Engineer: The starting design is a 64-residue minibinder against the DNA sulfur modification protein DndE from Exiguobacterium.

Target: MNYRLKLTEQTHLYFKEIANSTHITPNILARFAVGISLKNEKTPSSVKGQPISNFEINRATLTGEHDEMFKMMILQHAKRHIEEERYFPDYFNAHITRGAEELYQMFQFSRSTNQFLRELLALQEG

Starting binder: GLREYLRRLLRYFVKNNPRYAPLVMILLKVLEVVERQFPPEDKEELKREILEFAEKIERLYGRR

This is the structural model for those sequences.
Amino acid sequence: MNYRLKLTEQTHLYFKEIANSTHITPNILARFAVGISLKNEKTPSSVKGQPISNFEINRATLTGEHDEMFKMMILQHAKRHIEEERYFPDYFNAHITRGAEELYQMFQFSRSTNQFLRELLALQEG
Amino acid sequence: GLREYLRRLLRYFVKNNPRYAPLVMILLKVLEVVERQFPPEDKEELKREILEFAEKIERLYGRR
């Protein structure tokens, strides 16, 4: 079993810029990204074929105390049975990658970390 | 407190209405950032807003 996930090159660049400005660590940013991606009912595109960065996150660091909850949410979102080997890192990384695009757009609209977090809270209004 | 409420709410939605579980997960992760990175006066305001959103999610989507 592979317990490591490498961000796409683009996602790593997004997270680096956000982290430098907000001091929110990449593992937390990835969690935000997965949450955002899960709001979109469509299956996220595979990251296969995209340039992959050298930035690697251990699964335990990525999910923290909520590993089982992330797994249940992602598998339920897929609406079909998914083998463990395809769930992580592939499906997980697809959700991070799709969510990172929207997370970065929200960051670009914000003028402070406070405003960035308030935009994340406002997602439930859509 | 608020952290325990959000953890309970997340477990509830994952089990009973998983479509809305990601909303609760986002609230929980925002709380984690607020607790680590914000000064006391800003913390309380943001915590109150998080609670208001959580109660709204529970009211609107937590019924059977």

How does it sit?

Analyst: The structures and outcomes here are all computed predictions, not laboratory measurements. The binder has three helices. Helix 2 forms the center of the interface, laying P22, M25, I26, V30 and V33 along a largely hydrophobic surface that includes target F32, F70, M73 and L117. Helix 1 covers target M69 and M72, while helix 3 runs beside target N114 through E125. Salt bridges reach target R31, E41, E65 and R118. This design is our baseline until a mutant outranks it.

Engineer: What does the binder substitution D42E do?

Analyst: D42, in helix 3, has no lasting contact with the target. The mutant ranks better. E42 rests against target N114 and hydrogen-bonds to it, probably because the extra methylene brings the carboxylate within reach. D42E joins the baseline.

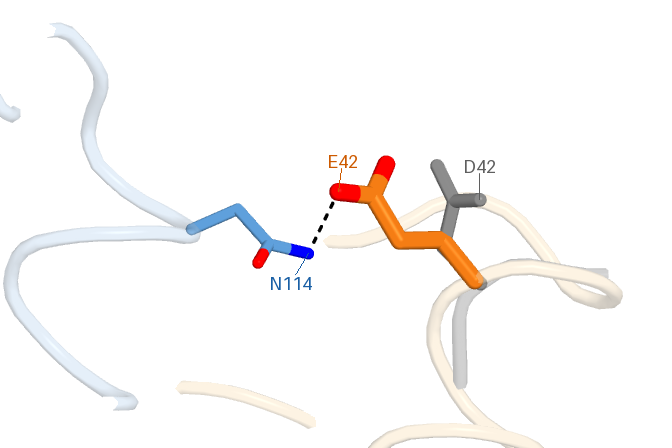
D42E beside target N114, with the old side chain in gray, the new one in orange and the target in blue. The close-ups each come from a single predicted structure, whose polar contacts are dashed; the discussion ignores those that don't recur across predictions.

Engineer: And L10R, in helix 1?

Analyst: L10 lies against target M69. Predicted binding is far weaker, and no reliable bound arrangement emerges. A charged guanidinium is presumably a poor partner for that nonpolar methionine.

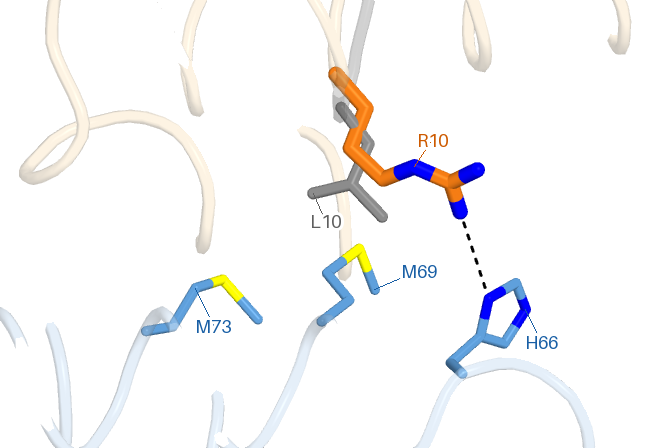
L10R with target H66, M69 and M73.

Engineer: How about A21M?

Analyst: A21, in helix 2, touches target M73. This mutant ranks far worse, with its placement uncertain. The likely cause is crowding, as a long side chain replaces a single methyl group.

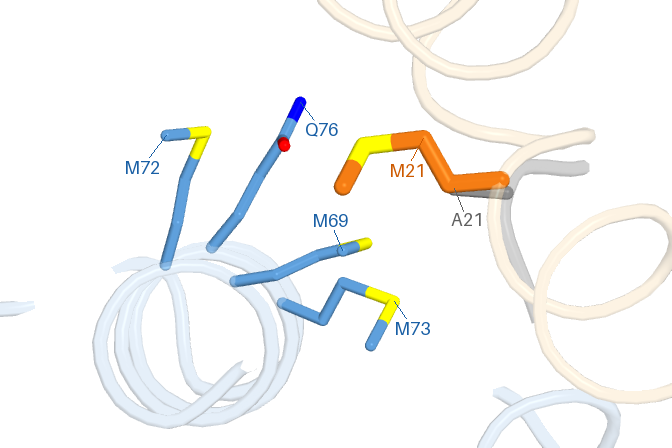
A21M among target M69, M72, M73 and Q76.

Engineer: What happens with V14E?

Analyst: V14, in helix 1, nestles among target M69, M72 and M73, and its backbone hydrogen-bonds to target Q76. The substitution is computed to be highly unfavorable. There is no dependable structure to inspect, but burying a carboxylate among methionines would strip away its water without supplying an opposite charge.

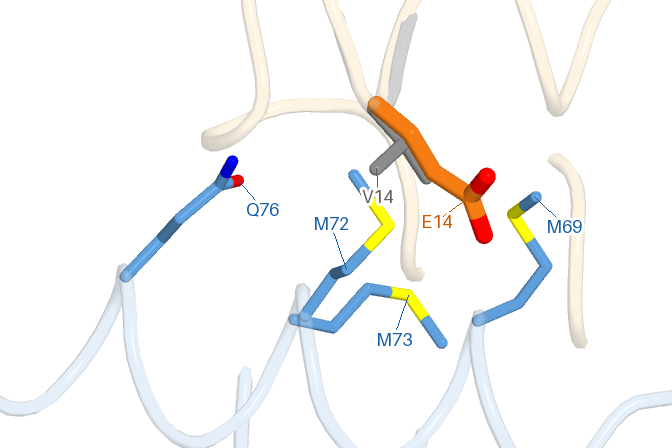
V14E, overlaid on the earlier design's pose, with target M69, M72, M73 and Q76.

Engineer: What about V33W+K56Y?

Analyst: V33, in helix 2, sits among target I24, I28, F32 and L117, while K56, in helix 3, forms a salt bridge with target E125. The pair ranks far worse and cannot be placed with confidence. Tryptophan may overfill the pocket, and tyrosine gives up the charge, so either could be responsible.

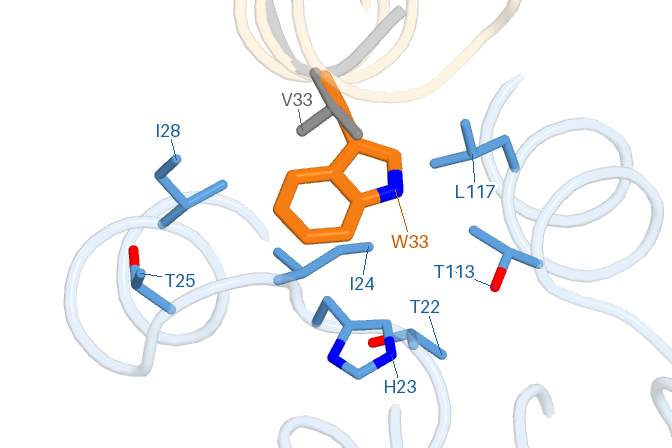
V33W, overlaid on the earlier design's pose, with target residues including I24, I28 and L117.

Engineer: And V33A alone?

Analyst: This trims the valine in that same hydrophobic pocket. Predicted binding is much weaker, again without a trustworthy pose. Alanine probably leaves the pocket underfilled, which suggests that the valine's branched side chain is an anchor.

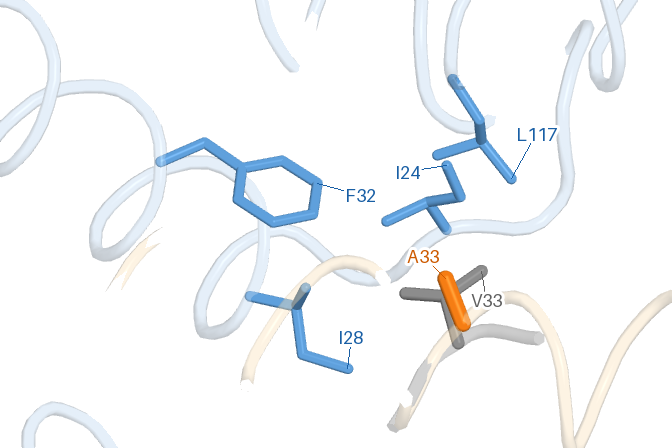
V33A with target I24, I28, F32 and L117.

Engineer: How does R19E fare?

Analyst: R19, early in helix 2, makes a salt bridge to target E41. The reversal is computed to be very unfavorable. The new contacts are unresolved, but attraction plausibly turns into repulsion between carboxylates.

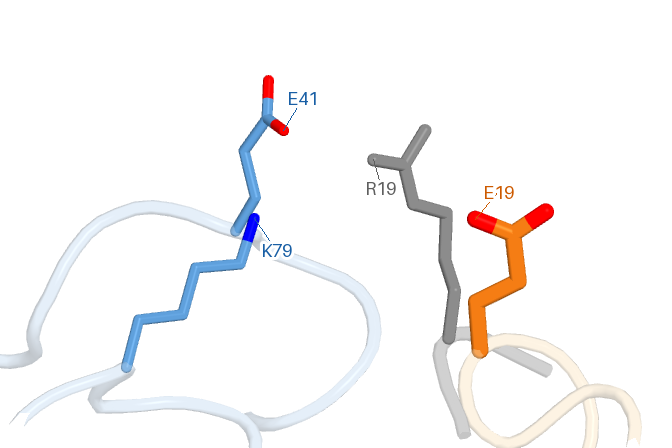
R19E with target E41 and K79.

Engineer: What comes of R11M+E49W?

Analyst: R11, in helix 1, leans on target M69, and E49, in helix 3, pairs with the charge of target R118. The mutant ranks far worse, leaving no clear binding mode. Losing the salt bridge or adding a bulky ring might explain it, but the effect of R11M cannot be separated out.

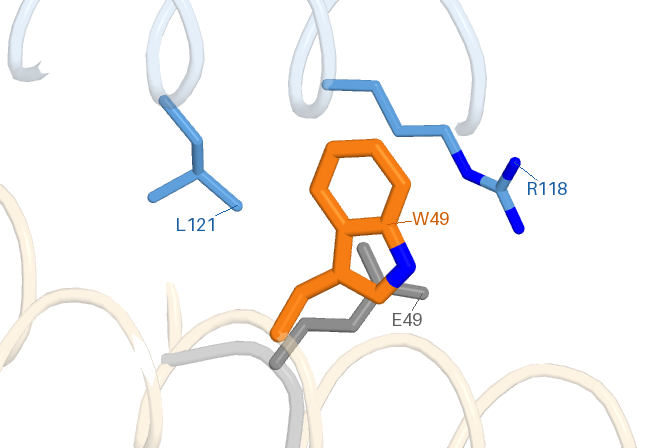
E49W with target R118 and L121.

Engineer: And V30F?

Analyst: V30, in helix 2, fits against target F32, L117, L120 and L121. With phenylalanine, predicted binding is far weaker and the complex is poorly defined. The site is hydrophobic, so the ring's size or shape is the likelier problem.

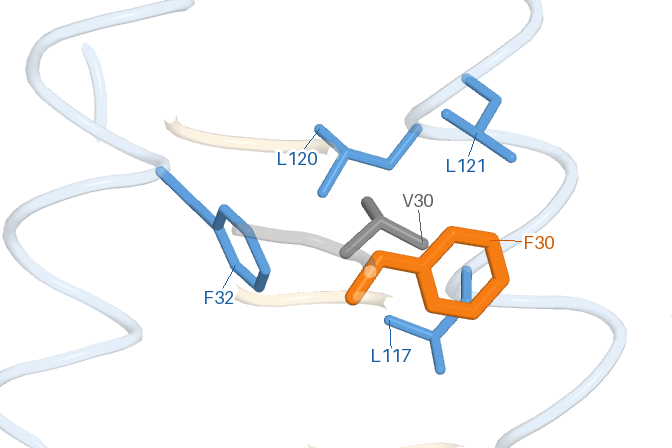
V30F among target F32, L117, L120 and L121.

Engineer: What does R36E+K56R do?

Analyst: R36, in helix 2, only grazes target I28, and K56 has its salt bridge to target E125. The ranking is essentially unchanged, so the baseline stays. E36 finds no consistent partner, while R56 keeps the bridge. Apparently position 36 contributes little, and either positive side chain serves at 56.

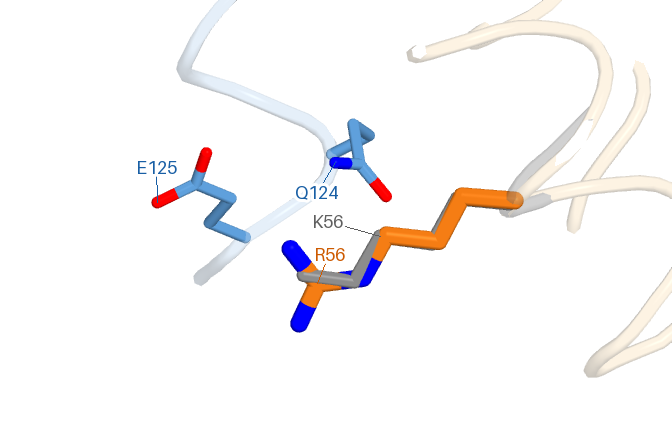
K56R beside target Q124 and E125.

Engineer: How about M25H?

Analyst: M25, in helix 2, presses against target F70 and M73. The mutant ranks worse. H25 keeps those neighbors and adds a hydrogen bond to the backbone of target R31. However, binder V14 loses its contact with target M73 and its backbone bond to target Q76, and binder P22 leaves target G35. The rigid, polar ring may shift the fit at a cost the new bond does not repay.

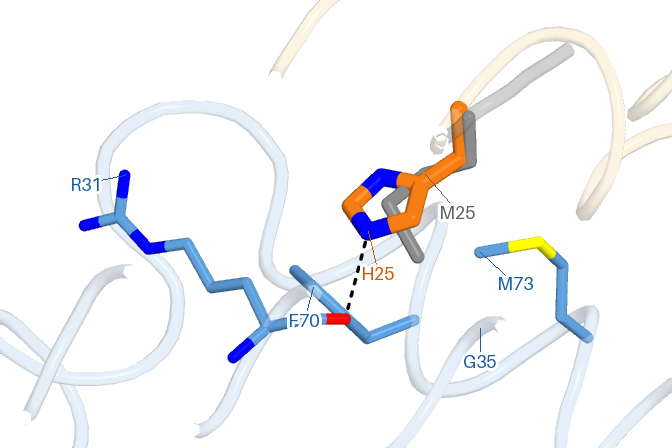
M25H with target R31, G35, F70 and M73.

Engineer: And L46K+L60K, both in helix 3?

Analyst: L46 rests on target N114 and R118, whereas L60 has no stable target contact. Predicted binding is stronger, and both substitutions enter the baseline. K46 hydrogen-bonds to target N114, and K60 stays off the interface. Binder V14, V30 and F38 lose contact with target M73, L120 and T113, respectively. The new bond may help, as may replacing a possibly exposed leucine with a charged residue, but neither substitution can be credited alone.

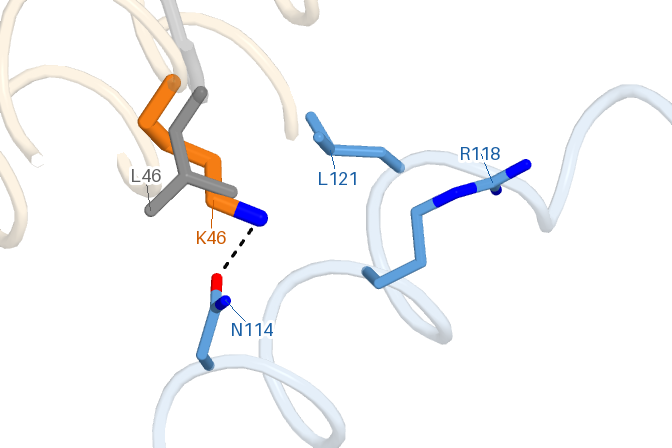
L46K with target N114, R118 and L121.

Engineer: What happens with Q37N?

Analyst: Q37, at the end of helix 2, hydrogen-bonds to the backbone of target T22. The substitution is computed to be strongly unfavorable, with no convincing pose. Asparagine offers the same amide on a chain one methylene shorter, so it probably cannot span the gap.

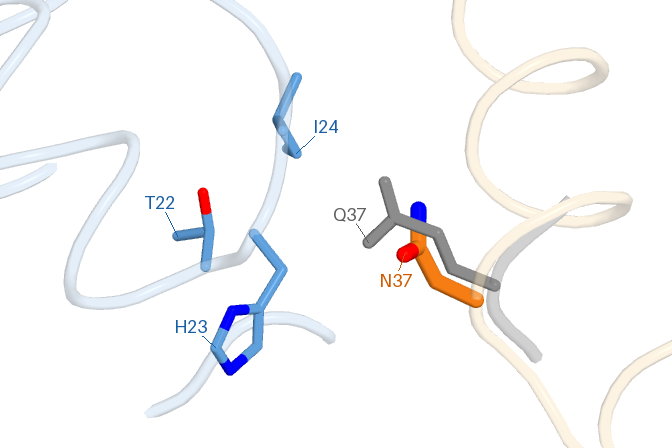
Q37N with target T22, H23 and I24.

Engineer: And L28Q?

Analyst: L28, in helix 2, just brushes target H66. The mutant ranks worse. Q28 touches that histidine just as lightly, so the local contact does not explain the result. Elsewhere, binder R7 loses its salt bridge to target E65, binder V14 its backbone bond to target Q76, and binder M25 its contact with target H66. Binder K46 also approaches the like charge of target R118. Together these suggest a shift in how the binder sits.

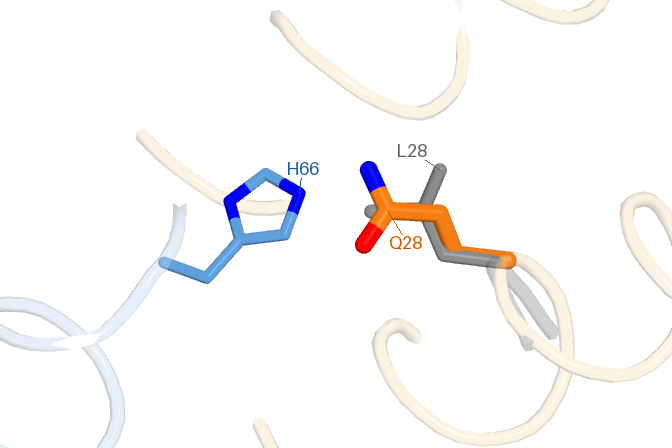
L28Q beside target H66.

Engineer: How does K29V fare?

Analyst: K29, in helix 2, lies against target R31 and F32, with its positive charge near the arginine's. Predicted binding is much stronger, and K29V joins the baseline. V29 retains the packing on both residues, so the gain likely comes from removing repulsion in the middle of the interface. It comes even though binder K46 moves close to target R118.

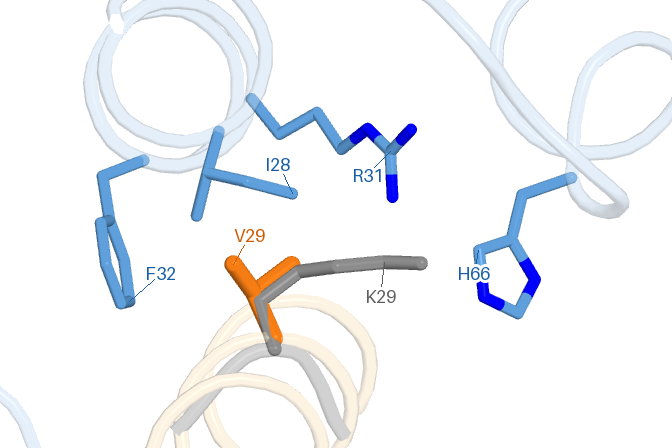
K29V with target I28, R31, F32 and H66.

Engineer: What about A21I?

Analyst: A21 still touches target M73. The substitution is computed to be unfavorable. I21 keeps that contact and reaches target M69, as binder V14 and M25 now do. But binder R11 comes off that methionine, and the backbone bond from binder V14 to target Q76 disappears. As with A21M, extra bulk seems to disturb a close fit.

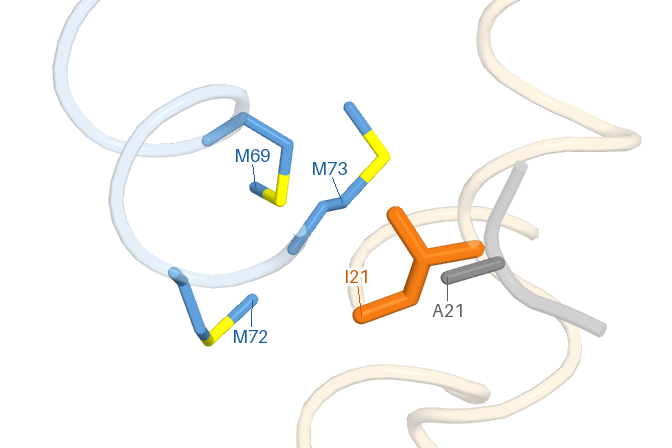
A21I with target M69, M72 and M73.

Engineer: And V14N?

Analyst: In this baseline, V14 contacts target M72 and bonds through its backbone to target Q76. The mutant ranks about level and is not carried forward. N14 preserves both interactions, and binder K46 is no longer close to the charge of target R118. Set beside V14E, this suggests that a compact, neutral polar residue is tolerated where a longer, charged one is not, although the baselines differ.

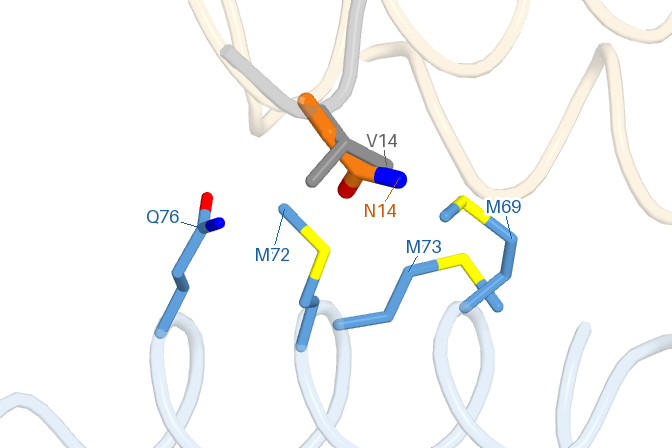
V14N with target M69, M72, M73 and Q76.

Engineer: Which design ranks best overall?

Analyst: The one carrying K29V+D42E+L46K+L60K. It ranks far better than the start, and its interface is predicted with confidence.

Final binder: GLREYLRRLLRYFVKNNPRYAPLVMILLVVLEVVERQFPPEEKEEKKREILEFAEKIERKYGRR

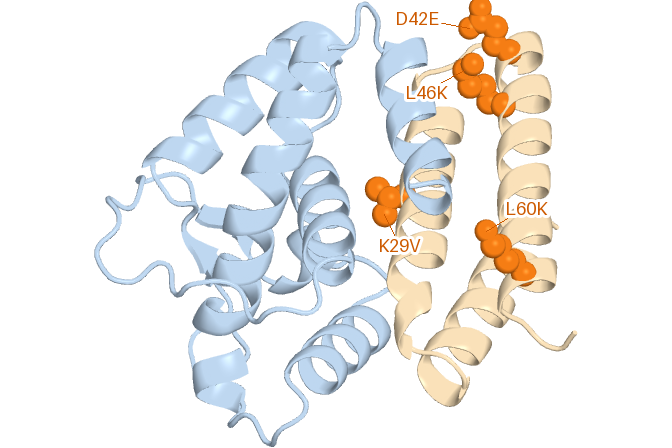
The final complex, with the target in pale blue, the binder in pale orange and the side chains that differ from the start as orange spheres.

Engineer: So what does this target want from a binder?

Analyst: The predictions favor a nonpolar face on helix 2 with closely matched side-chain sizes: small alanine at 21, flexible methionine at 25, and valine at 29, 30 and 33. They also prefer leucine to arginine at binder position 10 and to glutamine at 28, while 14 accepts valine or asparagine.

Around that core, they favor polar groups with suitable reach and charge: binder Q37 for the backbone of target T22, binder R19 for target E41, and probably lysine or arginine at 56 for target E125. Binder E42 and K46 each hydrogen-bond to target N114 when introduced, though only K46 does so in the final model, and its benefit cannot be separated from that of binder K60.

They disfavor extra bulk at binder positions 21 and 30, histidine at 25, shorter side chains at 33 and 37, and charges at 10 or 14 against the target's methionines. They also argue against like charges facing each other, especially a negative residue opposite target E41 or a positive one beside target R31.